The target is the transposase Tn5 dimerisation domain-containing protein from Planctomycetota.

Target sequence: MIVAWRTLYTTRIGREFPDVSCESVFSANEWQPVYQLVMKEEPPAEPPKLRIMIRLIARLGGYIDRARDDEPGPDTTMRGMERLHDISACWISFGPKSQPLVT

Starting minibinder sequence: VSDAERRRRVAERIVREALHRARRRGLSRPEAIEEIRRRMIEAFAELRAEALRRGRSGGEVWIEAMEVIFDYLELAKRALA

A model of the two together, with the target as the first chain:
Amino acid sequence: MIVAWRTLYTTRIGREFPDVSCESVFSANEWQPVYQLVMKEEPPAEPPKLRIMIRLIARLGGYIDRARDDEPGPDTTMRGMERLHDISACWISFGPKSQPLVT
Amino acid sequence: VSDAERRRRVAERIVREALHRARRRGLSRPEAIEEIRRRMIEAFAELRAEALRRGRSGGEVWIEAMEVIFDYLELAKRALA
């Protein structure tokens, strides 16, 4: 339920305000790990625009970014959003920027 | 034994044990998935700490770990469907 609501909200904001910072919707512990997993690069210092992050999240859900797909389908976005919880929990616990909670 | 092999062995054990528990009706599907997630995070944090002590890059280790976690979480979700 929470993932479905959040997916709908994110998609709506992304359609209406595609160029706002993705941090309007996602925390750094959410967008940074997604960026690193999908792009295989260090996350940039400035958060990407929301439209960019939505595409990256959909790629986690199996979305194929071929020709100009302006909006991923709801199923791939939903799957990506479900993985976001797993990714964020892992990033906080053992991500490359985490401080050890227990040593 | 490689880091990748070690991670797969750990993930497989966690999934097998959680599926066994779920089949005995000790856990609902959401509870089984949450237990698997929690145990994977705990185990992979330890494996990362070991790899870092050996000089591995934290970013590379994290990416490799996440690939295994996704594979085995999907396996478990399908088995519990």
């Amino acid at each position: 339920m929470i993932v479905a609501w959040r997916t709908l909200y994110t998609t709506r904001i992304g359609r209406e305000f595609p160029d706002v910072s993705c941090e309007s919707v996602f925390s750094a512990n959410e967008w940074q790990p997604v960026y690193q997993l999908v792009m295989k690069e260090e996350p940039p210092a400035e958060p990407p625009k929301l439209r960019i992050m939505i595409r990256l999240i959909a790629r986690l859900g199996g979305y194929i970014d071929r020709a100009r797909d302006d909006e991923p389908g709801p199923d791939t976005t939903m799957r990506g959003m479900e993985r976001l919880h797993d990714i964020s929990a892992c990033w906080i616990s053992f991500g490359p920027k985490s401080q050890p909670l227990v040593t | 034994v490689s880091d990748a092999e070690r991670r797969r062995r750990v993930a497989e054990r966690i999934v097998r044990e959680a599926l066994h528990r779920a089949r005995r009706r000790g856990l609902s599907r959401p509870e089984a998935i949450e237990e698997i997630r929690r145990r994977m995070i705990e185990a992979f944090a330890e494996l990362r700490a070991e790899a870092l002590r050996r000089g591995r890059s934290g970013g590379e280790v994290w990416i490799e770990a996440m690939e295994v976690i996704f594979d085995y979480l999907e396996l478990a979700k399908r088995a519990l469907a």

Every structure and effect described here comes from computational prediction, and none has been measured.

The first variant carries I41M and A45Y on the binder's second helix, where Ile41 rests against the target's Ala89 and Cys90, and Ala45 against its Phe94. Predicted binding is about the same. Met41 keeps the old contacts and reaches Phe94, while Tyr45 trades Phe94 for the target's Ser93 and Leu101. There seems to be room for larger side chains here, with no net reward.

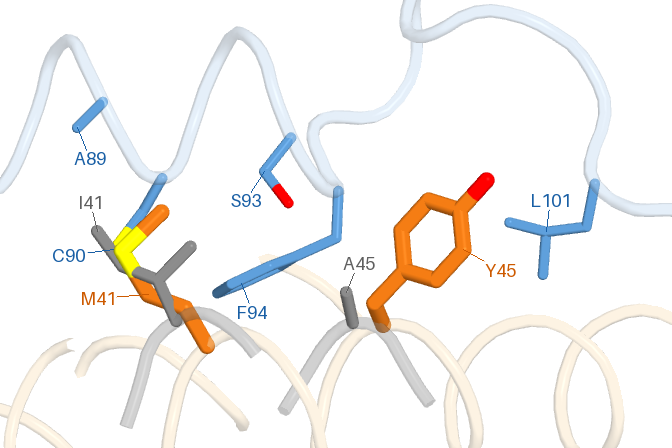
I41M and A45Y near target Ala89, Cys90, Ser93, Phe94 and Leu101, with old side chains in gray, new ones in orange and target residues in blue. Each close-up shows one of several predicted models, with close polar atoms joined by dashes; a bond that most other predictions lack is treated as absent in the text.

R37H and F44L alter the same helix. Arg37 lies against the target's His85 and forms a salt bridge with its Asp86, and Phe44 meets its Phe94. The variant ranks far lower, and no reliable bound arrangement emerges. Histidine is shorter than arginine and mostly uncharged, and leucine has no ring, so either swap could be responsible.

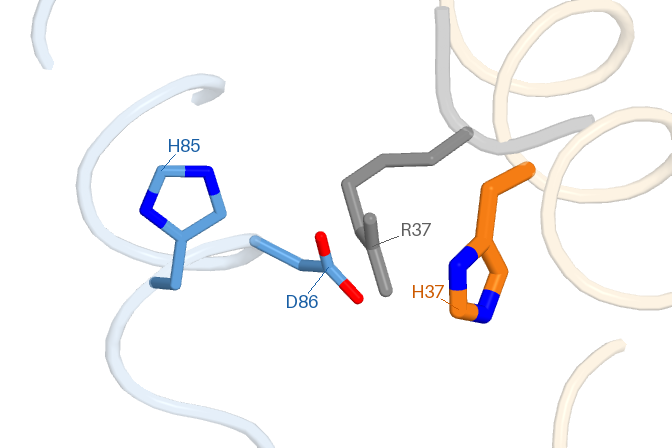
R37H beside target His85 and Asp86.

Next come F44D, A45G and I63F. Phe44 and Ala45 both touch the target's Phe94, while Ile63, on the third helix, touches its Gln36, Leu37 and Lys40. Predicted binding is much weaker, and the binder cannot be placed with confidence. A charge beside a hydrophobic ring and a helix-loosening glycine are both plausible costs, which leaves the effect of Phe63 unknown.

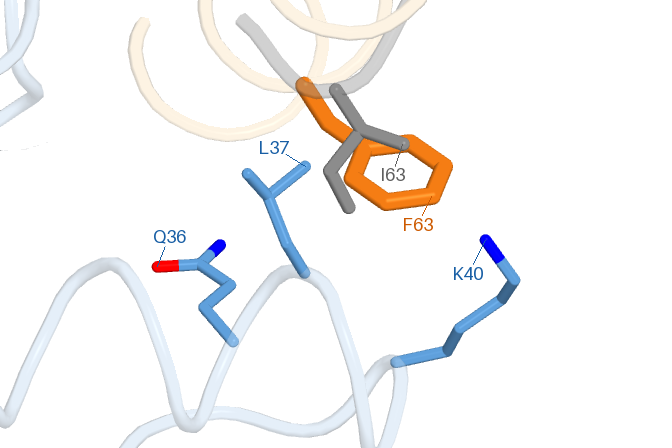
I63F beside target Gln36, Leu37 and Lys40.

F44L, A45R and I69P replace three binder residues that all contact the target's Phe94. This variant is expected to be a weaker binder. Leu44 and Arg45 still reach the ring, and Arg45 adds a hydrogen bond to the target's Ser93 and contact with its Leu101. Pro69 loses steady contact and, lacking a backbone amide hydrogen, probably disturbs the third helix.

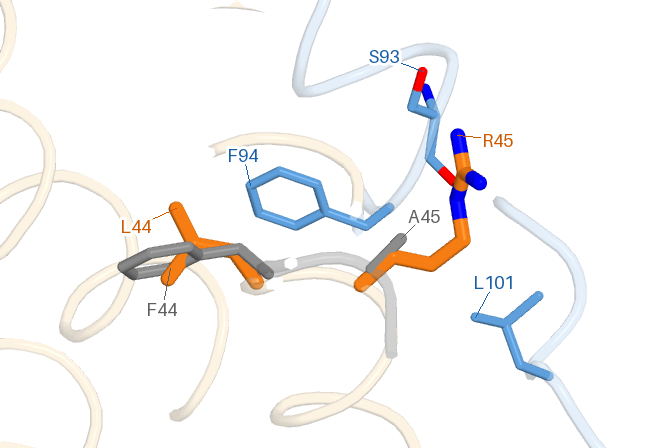
A45R and F44L near target Ser93, Phe94 and Leu101.

Another variant combines E34N, R37N and I69V. Glu34 has no lasting contact with the target, Arg37 pairs with its Asp86, and Ile69 leans on its Phe94. It ranks lower. Asn34 stays uninvolved, Asn37 offers Asp86 only a neutral hydrogen bond, and Val69 just grazes Phe94. Lost charge pairing and looser packing may both contribute.

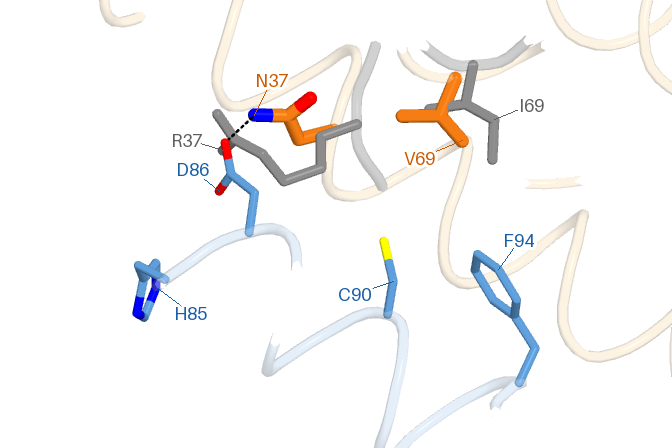
R37N and I69V near target His85, Asp86, Cys90 and Phe94.

I41M returns with F44W and R48I. In the working design, Ile41 covers the target's Ala89 and Cys90, Phe44 meets its Phe94, and Arg48 both touches Phe94 and hydrogen-bonds to the backbone there and at Gly95. The variant ranks far lower, with no dependable model of the complex. Since Met41 was tolerated earlier, suspicion falls on the bulky Trp44 or the branched Ile48.

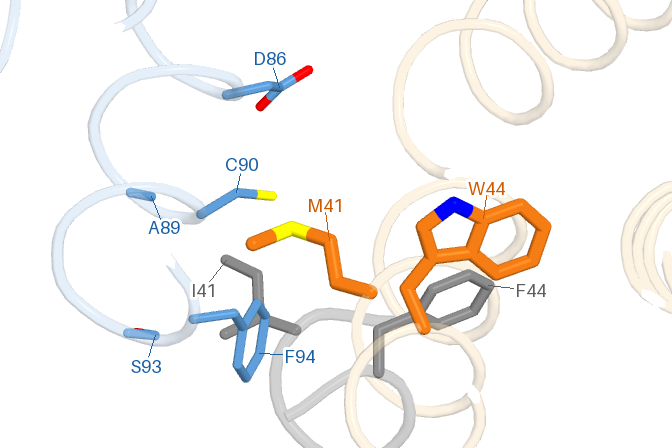
I41M and F44W near target Asp86, Ala89, Cys90, Ser93 and Phe94.

I41L, R48H and F70W span both helices. Ile41 sits on the target's Ala89 and Cys90, Arg48 holds its backbone at Phe94 and Gly95, and Phe70 lies among its Leu37, Arg83 and Ile87. Predicted binding is far weaker, and the binder's position becomes uncertain. Tryptophan may be too large for the site at 70, or histidine may fit poorly at 48, but the swaps cannot be separated.

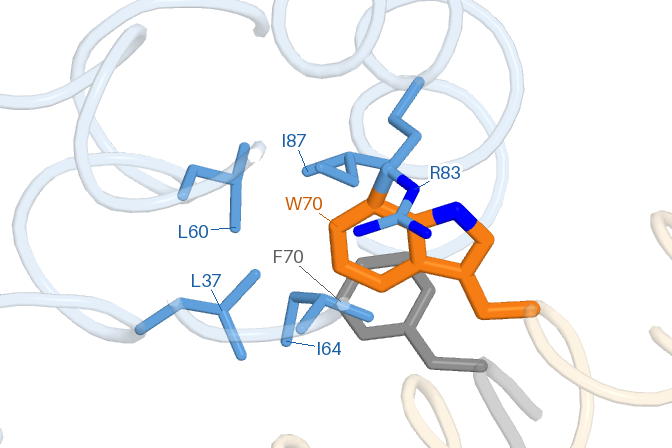
F70W among target Leu37, Leu60, Ile64, Arg83 and Ile87.

R37N now accompanies W62L and M66W. Arg37 supplies the bridge to the target's Asp86. Trp62 nestles among the target's Pro33, Leu37, Ile87, Trp91, Phe94, Gly95 and Pro96, and Met66 lies against its Leu37, Ile87 and Cys90. The result is expected to be a much weaker binder, and no trustworthy complex is obtained. Moving the large ring one helical turn may underfill one hydrophobic site and crowd the other, on top of the lost charge.

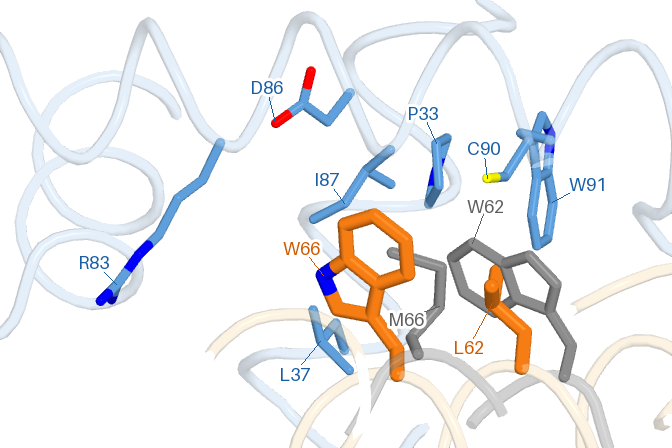
W62L and M66W among target Pro33, Leu37, Arg83, Asp86, Ile87, Cys90 and Trp91.

With R37F, R48Y and I69R, the residues replaced are Arg37, partner of the target's Asp86, and Arg48 and Ile69, both on its Phe94. The variant ranks lower. Its placement is too uncertain to read contacts from, though removing a positive charge near Asp86 and adding one near Phe94 would seem to suit neither site.

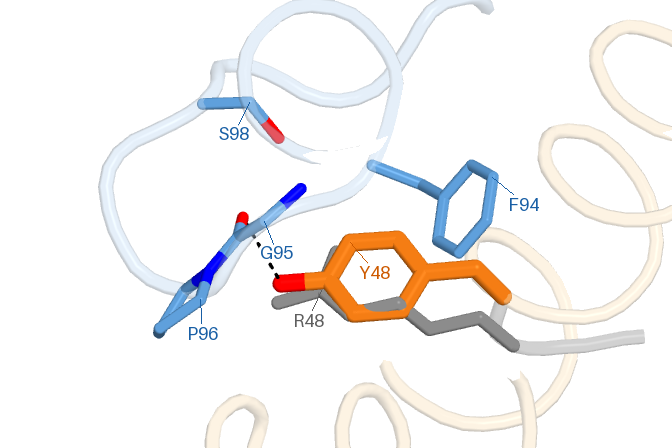
R48Y beside target Phe94, Gly95, Pro96 and Ser98.

The following swaps are I41N, F70V and L75E. Ile41 contacts the target's Ala89 and Cys90, Phe70 contacts its Leu37, Arg83 and Ile87, and Leu75 has no regular partner on it. The ranking hardly moves. Asn41 settles against Cys90, Ser93 and Phe94, Val70 retains only Ile87, and Glu75 stays off the interface. Apparently position 41 need not be hydrophobic, and position 70 can do without a ring in this combination.

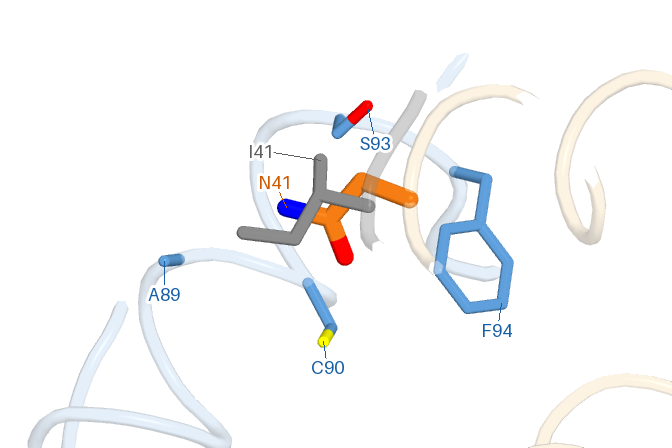
I41N near target Ala89, Cys90, Ser93 and Phe94.

W62S and E67Y both fall on the third helix. Trp62 fills the hydrophobic site around the target's Ile87, Trp91 and Phe94, and Glu67 forms a salt bridge with its Lys40. Predicted binding is weaker. Ser62 touches only Phe94, hydrogen-bonding to its backbone. Tyr67 lies against the target's Leu37 and hydrogen-bonds to that residue's backbone and to Lys40. These polar contacts probably cannot repay the loss of a buried ring and a charge pair.

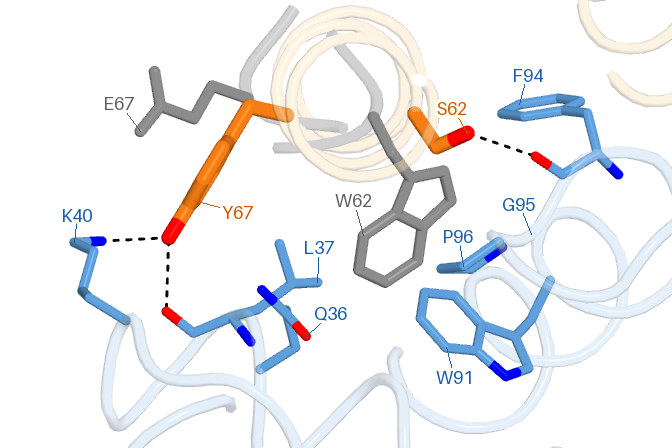
W62S and E67Y near target Gln36, Leu37, Lys40, Trp91, Phe94, Gly95 and Pro96.

R37Q and E74M each replace one half of a salt bridge, Arg37 being paired with the target's Asp86 and Glu74 with its Arg83. This variant is expected to be a weaker binder. Gln37 keeps a hydrogen bond to Asp86, and Met74 lies against the target's Arg68 instead. Neutral side chains appear to serve this charged patch less well.

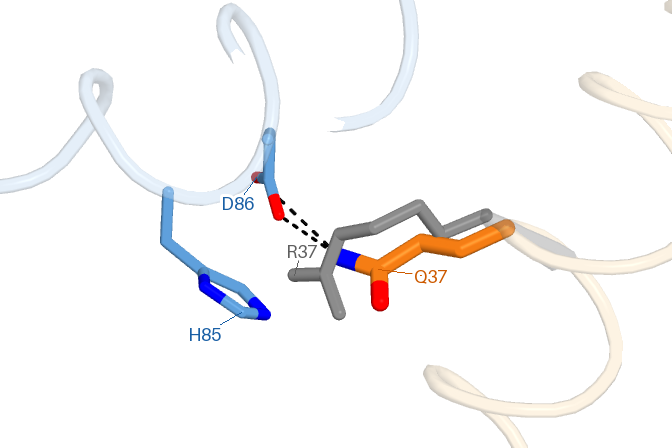
R37Q beside target His85 and Asp86.

I41K, L73M and K77R follow. Ile41 rests on the target's Ala89 and Cys90, Leu73 touches its Asp86, and Lys77 only brushes that aspartate. Predicted binding is essentially unchanged. Lys41 keeps the old contacts and adds Ser93, presumably through its hydrocarbon stem, and Met73 stays on Asp86. Arg77 touches the target's Glu82 and bridges to Asp86, but the binder's Arg37 loses some packing there, so the two arginines may compete.

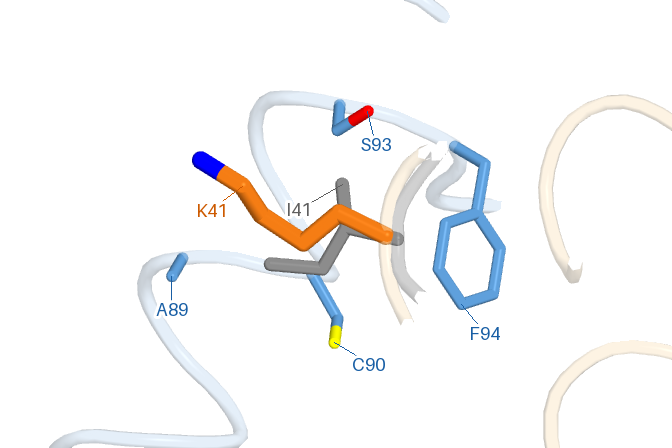
I41K near target Ala89, Cys90, Ser93 and Phe94.

In the variant with M66L and E74A, the outgoing methionine contacts the target's Leu37, Ile87 and Cys90, and the glutamate pairs with its Arg83. It ranks lower. Leu66 keeps Leu37 and Cys90 but misses Ile87, and Ala74 has no stable contact. Methionine's flexible, unbranched chain may fit the site better, although the missing salt bridge could also explain the drop.

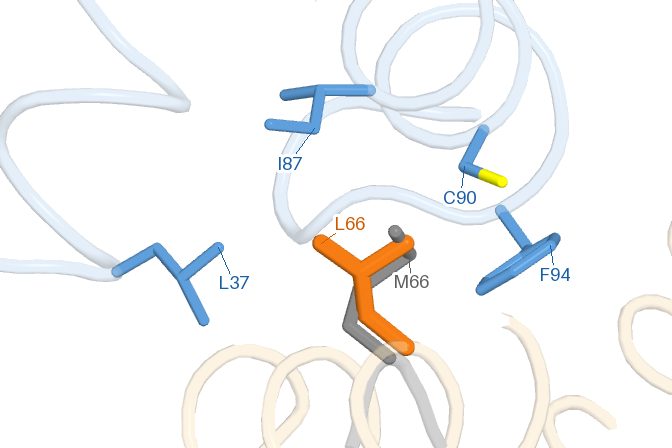
M66L among target Leu37, Ile87, Cys90 and Phe94.

L52V and W62F are applied to a working design that is still the starting sequence. Leu52 makes no persistent contact with the target, whereas Trp62 is surrounded by its Pro33, Leu37, Ile87, Trp91, Phe94, Gly95 and Pro96. Predicted binding is far stronger, and this variant becomes the working design. Phe62 gives up Leu37, gains Cys90 and keeps the rest. The binder's Ala65 now meets the target's Phe94, while its Glu74 loses the bridge to Arg83. Val52 remains out of contact, so the likelier cause is a smaller ring that seats more snugly, though neither swap is tried alone.

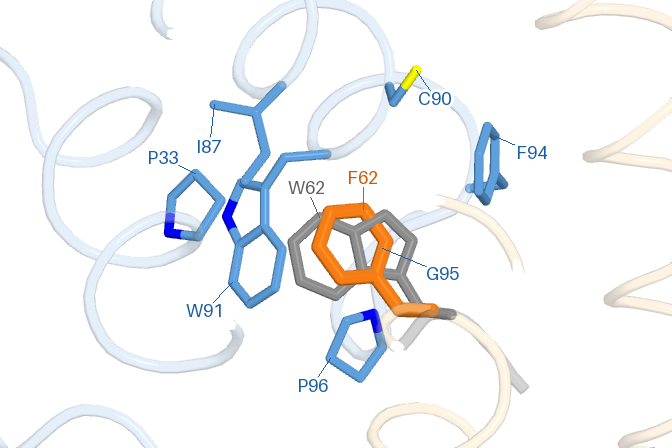
W62F among target Pro33, Ile87, Cys90, Trp91, Phe94, Gly95 and Pro96.

R48A, G58P and D71E are added to that design. There, Arg48 touches the target's Phe94 and hydrogen-bonds to its backbone from Phe94 to Pro96, Gly58 skims its Pro96, and Asp71 has no settled contact. The variant ranks higher and is kept as the working design. Ala48 retains Phe94 without the hydrogen bonds, Pro58 takes over packing against Pro96 from Phe62, and Glu71 lightly touches the target's Ile64. The binder's Val52 and Phe70 reach the target's Gln99 and Ile64, respectively, and the Glu74 bridge returns. Proline may stiffen the start of the third helix, where it is easier to accommodate than at 69. Arg48's hydrogen bonds look dispensable here, so the earlier losses involving that position may reflect side-chain shape or the accompanying swaps.

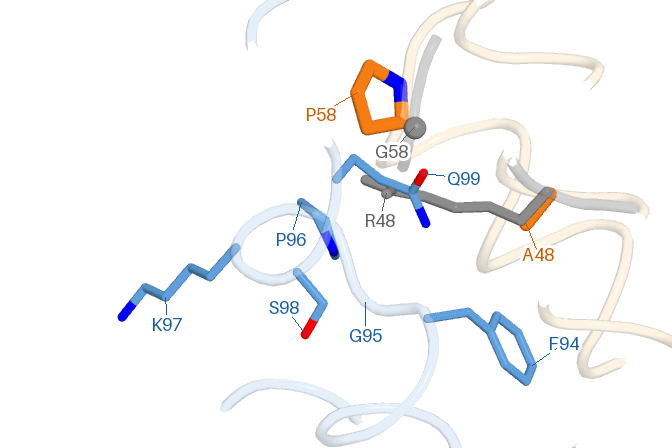
R48A and G58P near target Phe94, Gly95, Pro96, Lys97, Ser98 and Gln99.

I41V, A65G and L73M are then tried on the new working design, in which Ile41 contacts the target's Ala89 and Cys90, Ala65 meets its Phe94, and Leu73 is only marginally on its Asp86. The variant is expected to be a weaker binder and is set aside. Val41 makes only glancing contacts, Gly65 loses Phe94, and Met73 remains marginal. Met73 was tolerated before, so the likelier costs are valine's short reach and glycine's lack of both a methyl group and helical preference.

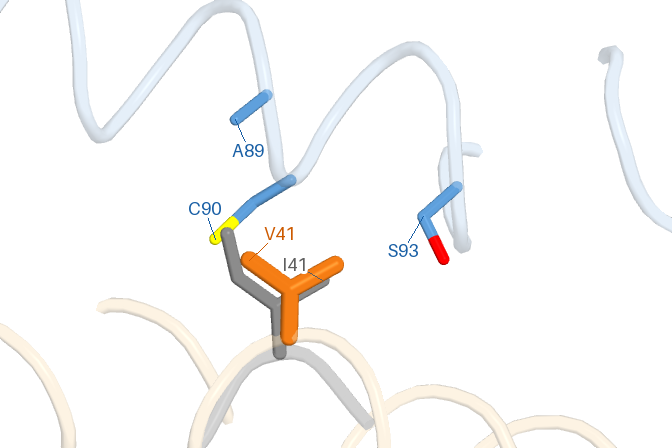
I41V near target Ala89, Cys90 and Ser93.

The best design overall therefore carries R48A, L52V, G58P, W62F and D71E. It ranks far higher than the start, and its interface is predicted with confidence.

Final sequence: VSDAERRRRVAERIVREALHRARRRGLSRPEAIEEIRRRMIEAFAELAAEAVRRGRSPGEVFIEAMEVIFEYLELAKRALA

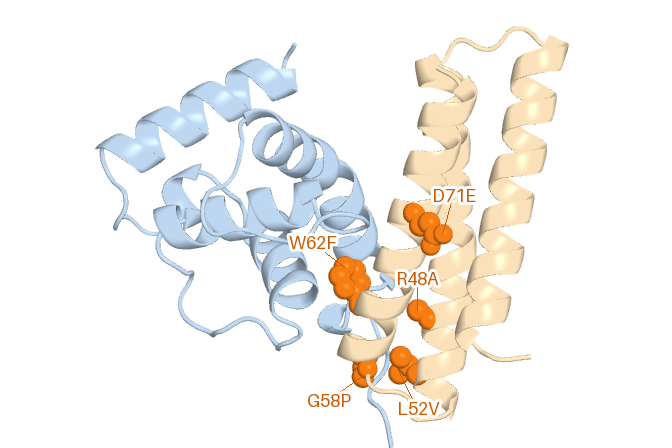
The whole final complex, with the target in pale blue, the binder in pale orange and the side chains that differ from the start as orange spheres.

The predictions favor a closely fitted hydrophobic center, although all swaps were made in groups and individual preferences remain inferences. Binder position 62 does best with phenylalanine against the target's Ile87, Cys90, Trp91 and Phe94. Met66 and Phe70 extend the packing over the target's Leu37 and Ile87, with Ile63 alongside on Leu37. The target's Phe94 is best enclosed by the binder's Phe44, Ile69 and alanines at 45, 48 and 65, with Pro58 covering the target's Pro96 nearby. Position 41 accepts varied chemistry, apparently provided the side chain reaches the surface around the target's Cys90.

Around this center, the predictions favor complementary charges: binder Arg37 for target Asp86, Glu67 for Lys40 and Glu74 for Arg83. Every variant that replaces one of these ranks lower, though the large gain made while the Glu74 bridge lapsed suggests that central fit matters more. The predictions also argue against replacing Phe44 or Ile69, using a nonaromatic residue at 62, putting tryptophan at 66 or 70, and introducing glycine or proline in the middle of the contacting helices.